Side-chain chemistry at a nanobody interface with DNA-entry nuclease

The site on DNA-entry nuclease posed a problem of mixed chemistry. Its helices set aromatic and aliphatic side chains among acidic ones, while a loop near the N-terminus was rich in arginine and lysine. A binder had to cover nonpolar surface without stranding the charges beside it. All structures and binding effects described here were computed, not measured.

Target sequence: MRETKQRRKVLDENDRMDGITFDKLGRMNYHPDFHTNHKSRMSLDEIIYMCKYYEIDGPRTISFAIGRTEHTVMSKVYLLRKAGNFEKYKFMTDDEWLELIS

Starting nanobody sequence: QVQLQESGGGLVQAGGSLRLSCAASGRSLQTRNMGWFRQAPGKEREFVAAVMLNVRVTYYADSVKGRFTISRDNAKNTVFLQMNSLKPEDTAVYYCAGSRRIGGNAPLEYFDYWGKGTQVTVSS

The predicted pose of the binder on its target:
Amino acid sequence: MRETKQRRKVLDENDRMDGITFDKLGRMNYHPDFHTNHKSRMSLDEIIYMCKYYEIDGPRTISFAIGRTEHTVMSKVYLLRKAGNFEKYKFMTDDEWLELIS
Amino acid sequence: QVQLQESGGGLVQAGGSLRLSCAASGRSLQTRNMGWFRQAPGKEREFVAAVMLNVRVTYYADSVKGRFTISRDNAKNTVFLQMNSLKPEDTAVYYCAGSRRIGGNAPLEYFDYWGKGTQVTVSS
Repeated sequence: MRETKQRRKVLDENDRMDGITFDKLGRMNYHPDFHTNHKSRMSLDEIIYMCKYYEIDGPRTISFAIGRTEHTVMSKVYLLRKAGNFEKYKFMTDDEWLELIS
Repeated sequence: QVQLQESGGGLVQAGGSLRLSCAASGRSLQTRNMGWFRQAPGKEREFVAAVMLNVRVTYYADSVKGRFTISRDNAKNTVFLQMNSLKPEDTAVYYCAGSRRIGGNAPLEYFDYWGKGTQVTVSS
């Protein structure tokens, strides 16, 4: 396990602390300031981003990047893997990605 | 490639205010983290403020809390730094920075794109 120069948390506790709670698995529960896209349809841009970086950055970091809970991120990755679509998005080039979302 | 363009720097008297702007342009993937850094002559570049695209919480260095406010335009590609109650020690070149990827400790992670900087000079 390797600690980065930056802390694992997106924000220091000193900067924004009200209402942050975690489930029994240690995942951050829904918070309106951190999960601004909660309950909206996940866009193709978000799906590609998530697949490209999920294995490198992990679900919490992805949750902040796309504004969705860790639960939503992990569930979507599971479904994409089950359907055989995860690797397609993970290895998509930046040019292919940009063309699809334009 | 993302191109970052700062504007709004200049000369101001102590106690005054300036508003910096930074626009990200070019046909590129979404810039998910944007922030401001500053560097005074002979000093290391230091973090000032940052905000992620999809998180409403903003982040500040202790030295500027309560005086500076980072914000985003409704158009996702522009970030602002409102600097109030300016002090001579705020004198520096201010750099806009951005990244397409959020790392493990954003907003504190490395930024991939940097502007050319804009001079802010605060006189007595």

Numbering runs sequentially along each chain rather than following an antibody scheme. Residues belong to the binder unless marked as the target's. The starting design, which was the first running best, met the target through CDR1 (around positions 27–32), CDR2 (52–59) and CDR3 (100 onward).

1. Three edits were made to the binder: S28Y, R101G and N105D. The predicted outcome for binding was a large decline, and no reliable pose emerged. S28 and N105 had only grazed the target, whereas R101 had packed on target Y53 and formed a salt bridge with target D57. Losing that arginine was the likeliest cause, although it was not tested alone.

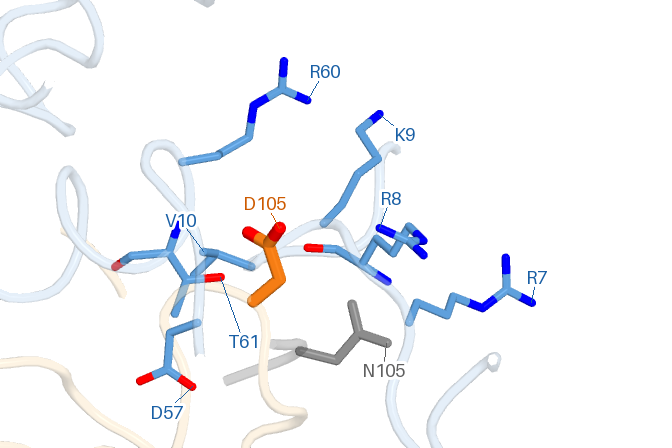
N105D, laid onto the earlier pose near target K9 and D57, with the old side chain gray, the new one orange and target residues blue. Each close-up shows one of several predicted models, with close polar atoms joined by dashes; the description keeps to bonds found in a majority of the models.

2. The mutant carrying L29N, R32A and Y59R was annotated as probably a far worse binder. It could not be placed with confidence. L29 had rested on target D94, W97 and L98, R32 had paired with target D45 and packed on target Y49, and Y59 had covered target L11. Removing nonpolar packing and a charge pair together plausibly left too little to hold the binder.

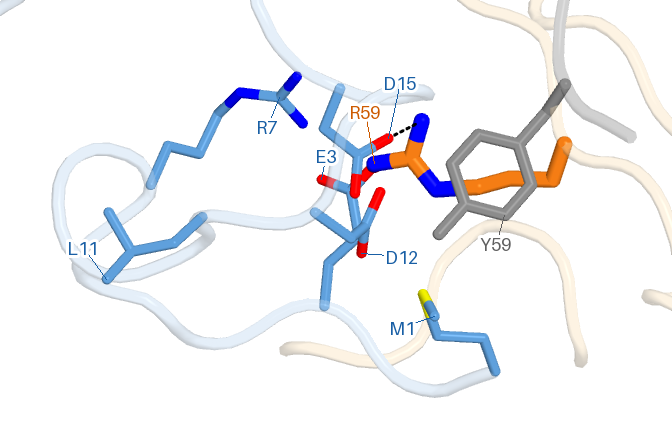
Y59R near target R7, L11 and D12.

3. For R100V, G104D and P107L, the expectation from modelling was stronger binding. In a shifted pose, L107 packed on target R7 and K9, where proline had made no lasting contact. V100 gave up the salt bridge to target D94, and D104 only brushed target D57. Leucine against the long aliphatic stems of the basic residues may have supplied the gain, though no edit was isolated. This mutant became the running best.

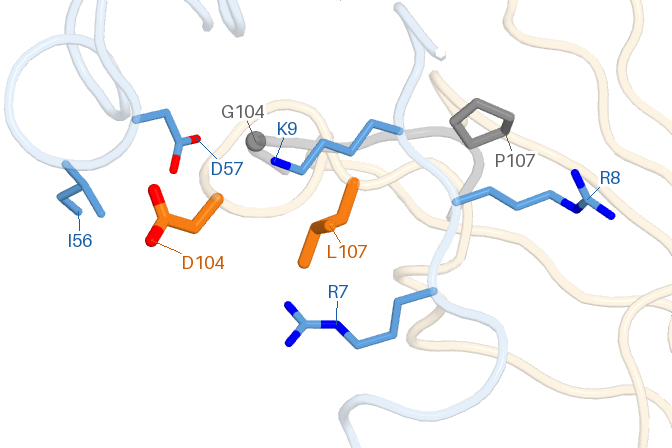
P107L and G104D near target R7, K9 and D57, with the old binder laid onto the new pose.

4. The binder with L29M, M52W and A106Y was predicted to roughly match the running best. M29 kept leucine's contacts and also reached target I101, while W52 still covered target V10 and F64. Y106 exchanged alanine's packing and backbone hydrogen bonds for a hydrogen bond to target K9, and the pose moved. Gains and losses may have cancelled, and the edits were not carried forward.

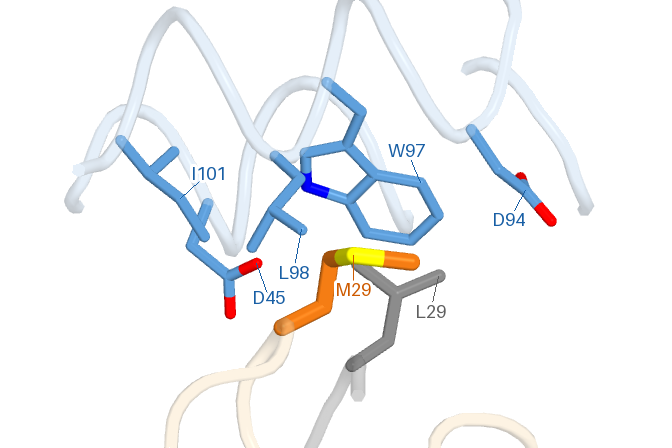
L29M beside target W97, L98 and I101.

5. Binding after L29S, A106T and L107P was predicted to be far worse than that of the running best. No dependable pose was found. Serine was probably too small and polar to replace L29 against target W97 and L98, and proline reversed the edit that had brought packing on target R7 and K9. Threonine may also have disturbed the backbone pairing of A106 with target V10.

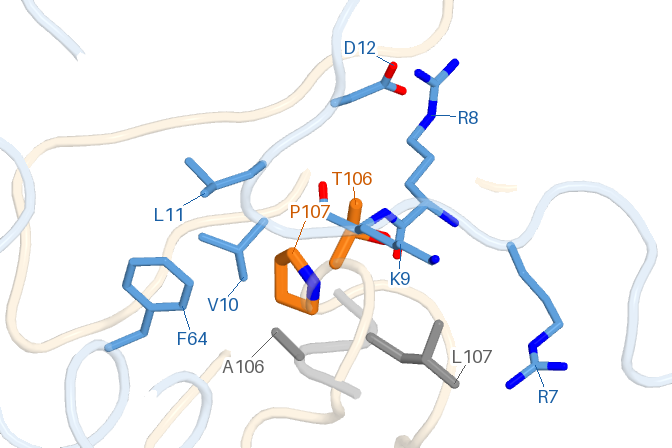
A106T and L107P near target R7, K9 and V10, laid onto the earlier pose.

6. Our model suggested that R27D, I102Y and L108Q greatly hindered recognition of the target. D27 lost the salt bridge to target E99, bringing a like charge toward it instead. Q108 lost leucine's hold on target R8 and K9. Y102 added packing on target F64, but the pose shifted and N54 lost its hydrogen bonds to target T36 and N37.

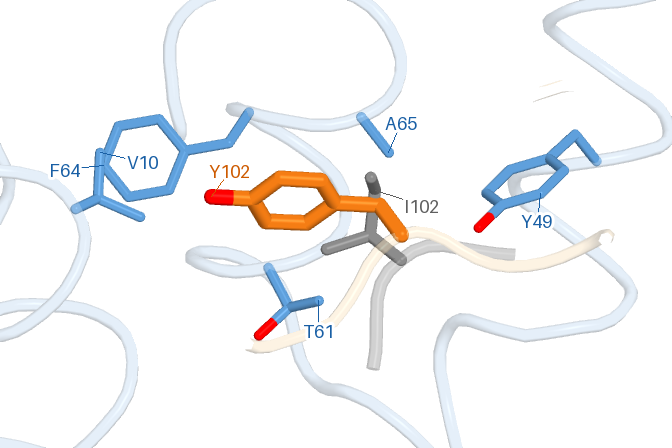
I102Y among target Y49, T61, F64 and A65.

7. The edits R27N, Y59W and A106W were made together. The predicted result was a steep decline in binding. N27 could not form the salt bridge to target E99. Both tryptophans found packing, but the hydrogen bonds from those positions to the backbone of target V10 disappeared, and CDR2 loosened as the pose moved. Bulk alone was an unlikely explanation, since the mutant containing Y106 had held level.

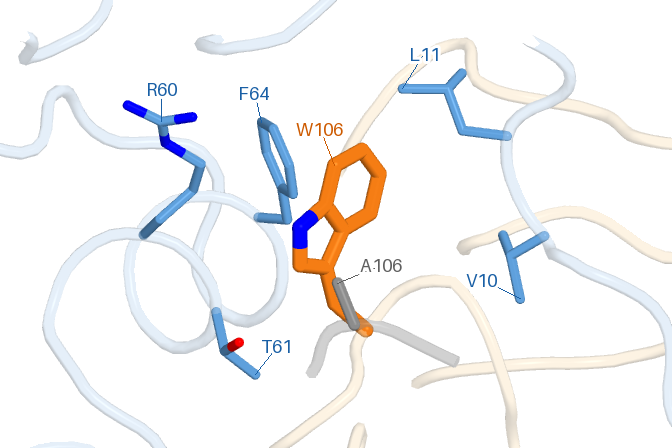
A106W near target V10, T61 and F64.

8. The combination of L29F, R32I and Y59V was computed to be a far worse binder. I32 still packed on target Y49 and A65 but could not pair with target D45. F29 reached target W97 and I101 while leaving target D94 and L98, and V59 lost tyrosine's contacts with target V10. Nonpolar character alone apparently could not replace the charge and shape of the original residues.

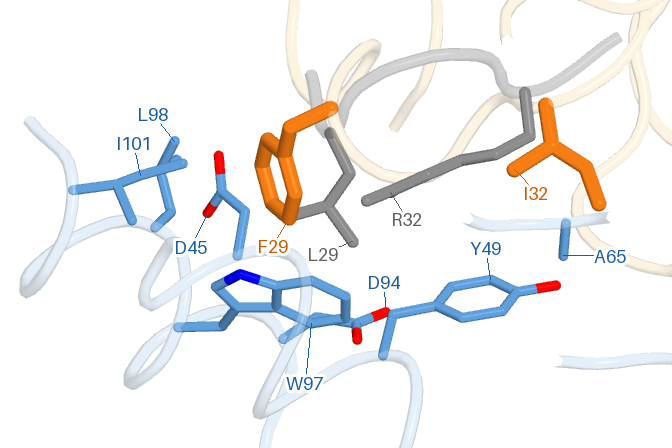
L29F and R32I near target D45, Y49 and W97.

9. With N54R, L107I and E109R, binding was expected to weaken sharply. The prediction yielded no trustworthy pose. N54 had hydrogen-bonded to target T36, N37 and A65 and packed on target I66, a setting that probably suited a compact amide better than a long cation. R109 also put positive charge near the target's basic loop. L107I was chemically the mildest of the edits.

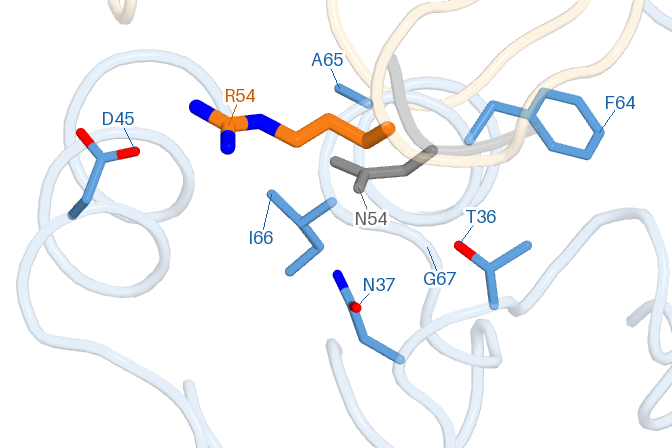
N54R near target T36, N37, A65 and I66, laid onto the earlier pose.

10. The binder with G103L, D104Y and L107I was predicted to outbind the running best. Where aspartate had scarcely made contact, Y104 packed on target K9, V10, T61 and F64 and paired backbones with target V10. I107 packed on target R8 and V10, and both it and A106 bonded to the backbone of target R8. L103 stayed peripheral. CDR3 thus appeared to fasten the target's loop to a helix face. This mutant became the running best.

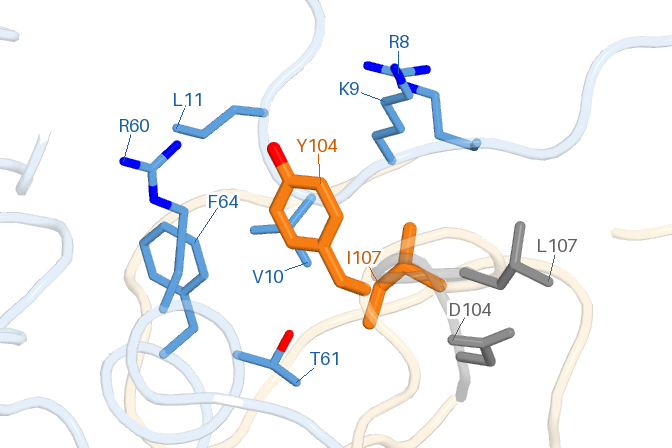
D104Y and L107I near target R8, V10, T61 and F64, with the old binder laid onto the new pose.

11. Binding after S28T, L29S and N105L was modelled as far worse than that of the running best. The binder found no convincing placement. S28 and N105 had lain at the margins, so suspicion fell on the loss of L29 from target W97 and L98. That reading agreed with the earlier mutants bearing a small polar residue there.

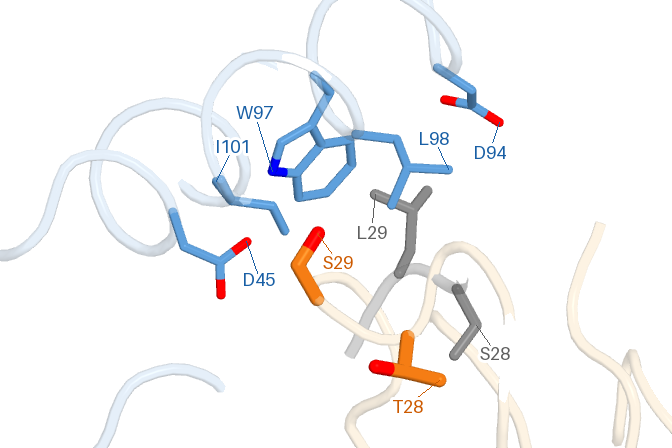
L29S and S28T near target D94, W97 and L98, laid onto the earlier pose.

12. Our model suggested that N54H, Y104P and I107S severely impaired recognition, leaving the pose unresolved. Proline lacked both the ring that had covered target V10 and F64 and a backbone NH to donate. Serine offered little to replace the packing of I107 on target R8 and V10. Histidine may also have fitted poorly among the polar partners of N54.

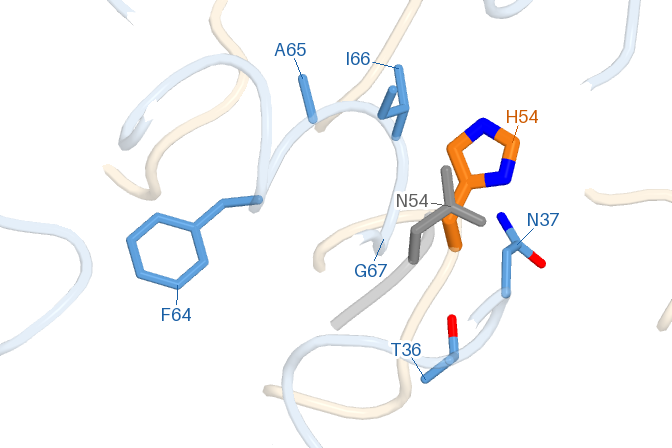
N54H near target T36, N37 and A65, laid onto the earlier pose.

13. The binder next received R101P, Y104M and I107F. The predicted outcome was a large decline. P101 still touched target Y53 but lost the salt bridge to target D57. M104 retained only target T61, and F107 merely grazed target K9. The pose shifted and backbone pairing with the target's loop came apart, suggesting that shape mattered here as well as hydrophobicity.

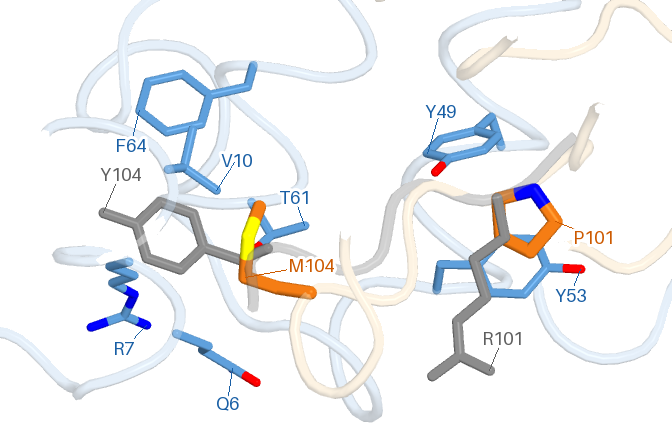
Y104M and R101P near target V10, Y53, T61 and F64.

14. The mutant with R27Q, S28F and L29H was annotated as probably a much poorer binder. Q27 stayed on target L98 without the salt bridge to target E99, and F28 found no steady partner. H29 packed on target W97, L98 and I101, but with a more polar ring. In the altered pose, Q30 gained contacts while N54 left target N37 and I66.

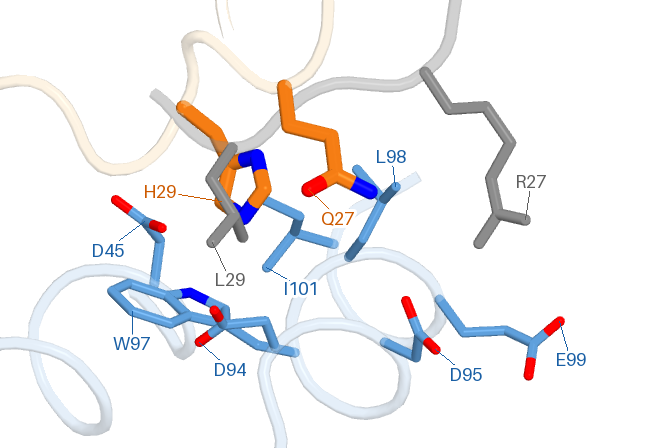
L29H and R27Q near target W97, L98 and E99.

15. For I102F, Y104G and N105L, the computed expectation was much weaker binding. G104 lost all of tyrosine's stable contacts. F102 and L105 both reached target F64, but the pose moved, and M52 and Y59 lost their contacts with target V10. Covering that target phenylalanine from other positions apparently did not make up for Y104.

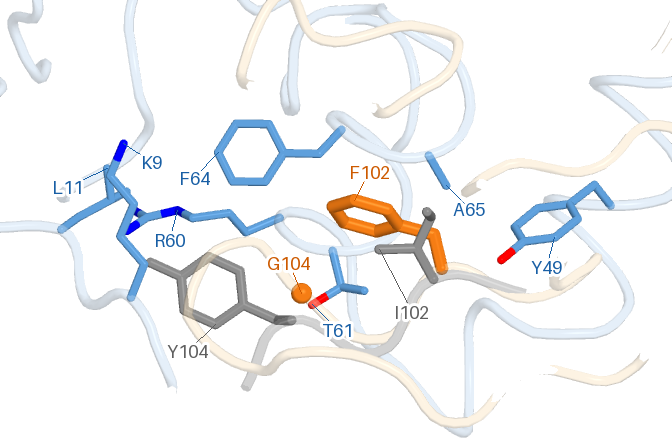
I102F and Y104G near target K9, T61, F64 and A65.

16. The binder with R27K, V57L and I102Y was predicted to fall far short of the running best. Lysine kept the positive charge but not the salt bridge to target E99, perhaps for want of arginine's reach. L57 kept target M17 but lost target F34. Y102 again reached target F64 in a shifted pose, and R32 came away from target A65.

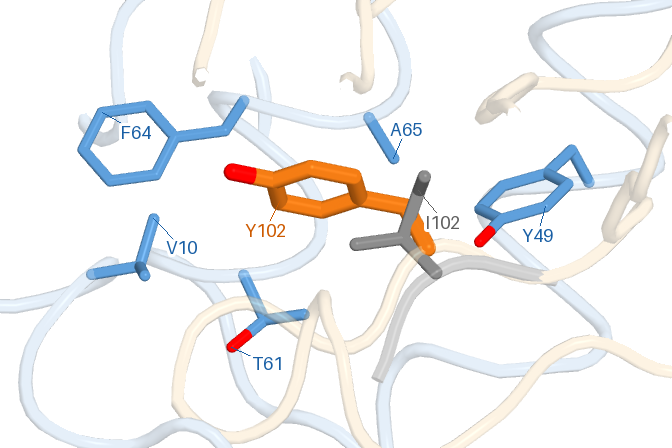
I102Y beside target Y49, F64 and A65.

17. Predicted binding after Y59G, I102L and I107K was far below that of the running best. Neither G59 nor K107 held the target's loop, where their predecessors had engaged target R8 and V10. The lysine may have been repelled by that basic stretch. L102 kept its backbone bond to target Y49 but lost packing on target T61, and the pose changed.

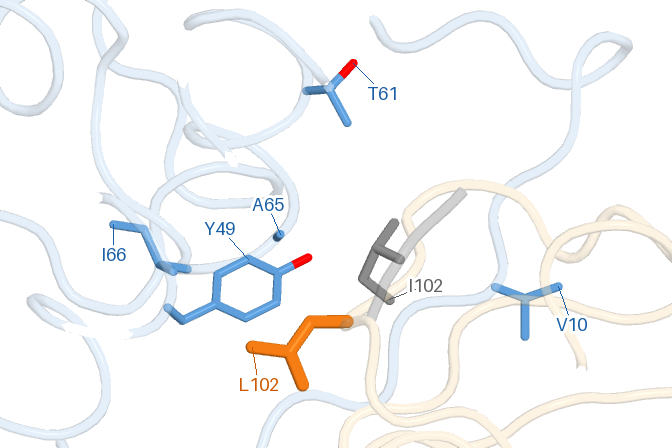
I102L near target Y49, T61 and A65.

18. Our model suggested that Y104D, N105R and I107D strongly hindered recognition. D104 and R105 only skimmed the target, D107 made no lasting contact, and A106 and L108 let go of target R8. Although aspartates might have seemed complementary to a basic loop, they formed no salt bridges. This stretch appeared to favor nonpolar packing and backbone pairing over opposite charge.

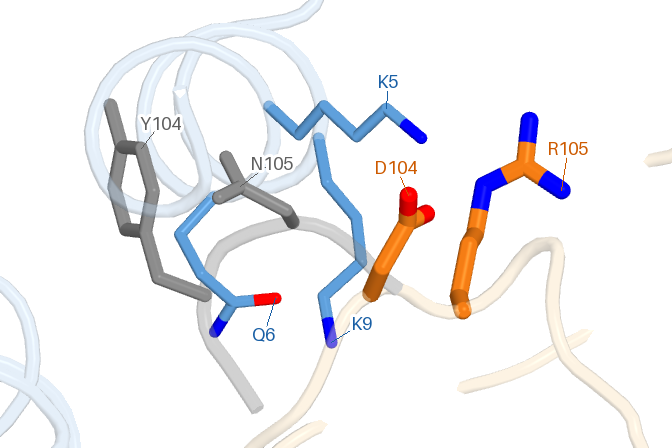
Y104D and N105R near target K5, Q6 and K9, with the old binder laid onto the new pose.

19. The binder was given V55Q, V100Y and I102L. The predicted effect on binding was a large decline. Q55 still lay against target F34 and F64, but placed a polar amide beside those rings. Y100 only grazed target W97, on which valine had packed in the running best. L102 again lost target T61, and in the shifted pose M52 and Y59 parted from target V10.

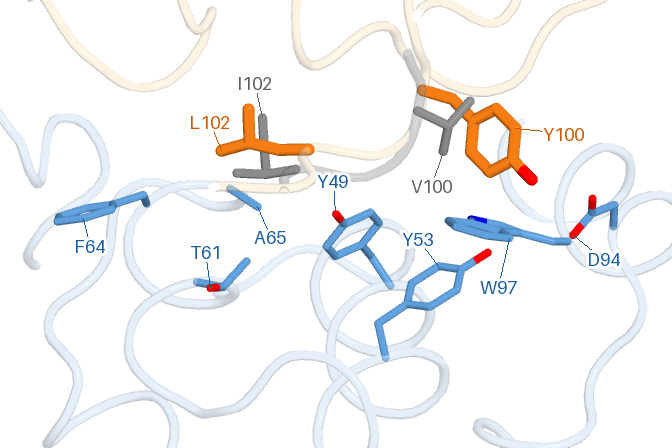
I102L and V100Y near target Y49, T61, F64 and W97.

The best design overall was mutant 10, which differed from the start by R100V, G103L, G104Y and P107I. It was predicted to bind better than the start, and its interface was modelled with confidence.

Final nanobody sequence: QVQLQESGGGLVQAGGSLRLSCAASGRSLQTRNMGWFRQAPGKEREFVAAVMLNVRVTYYADSVKGRFTISRDNAKNTVFLQMNSLKPEDTAVYYCAGSVRILYNAILEYFDYWGKGTQVTVSS

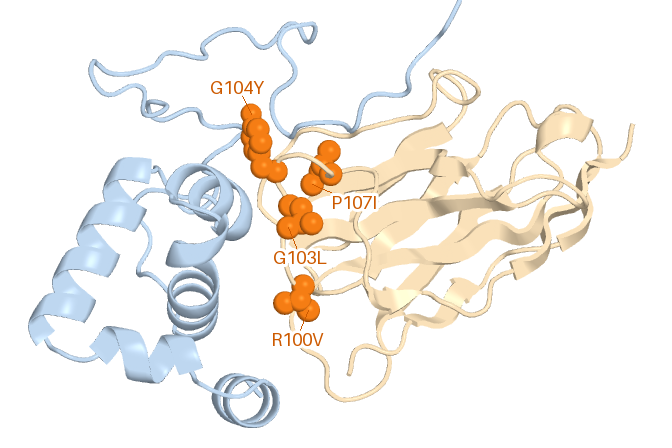
The final complex, with the target pale blue, the binder pale orange and side chains that differ from the start as orange spheres.

Because edits always came in groups, the preferences at single positions remained inferences. The predictions favored a CDR3 that paired backbones with target R8 and V10, with tyrosine at 104 spanning target V10, T61 and F64 and a branched aliphatic residue at 107. On the helices they favored isoleucine at 102, leucine or possibly methionine at 29 against target W97 and L98, and arginines at 27, 32 and 101 facing target E99, D45 and D57. The salt bridge from position 100 appeared dispensable. In CDR2 they favored a compact amide at 54, valines at 55 and 57 against target F34, and tyrosine at 59 beside target V10.

The predictions argued against small polar residues at 29, charged residues at 107, replacement of Y104 or the three paired arginines, and aromatics or leucine at 102. Added packing was seldom favored when it came with the loss of the salt bridges and backbone hydrogen bonds that appeared to set the pose.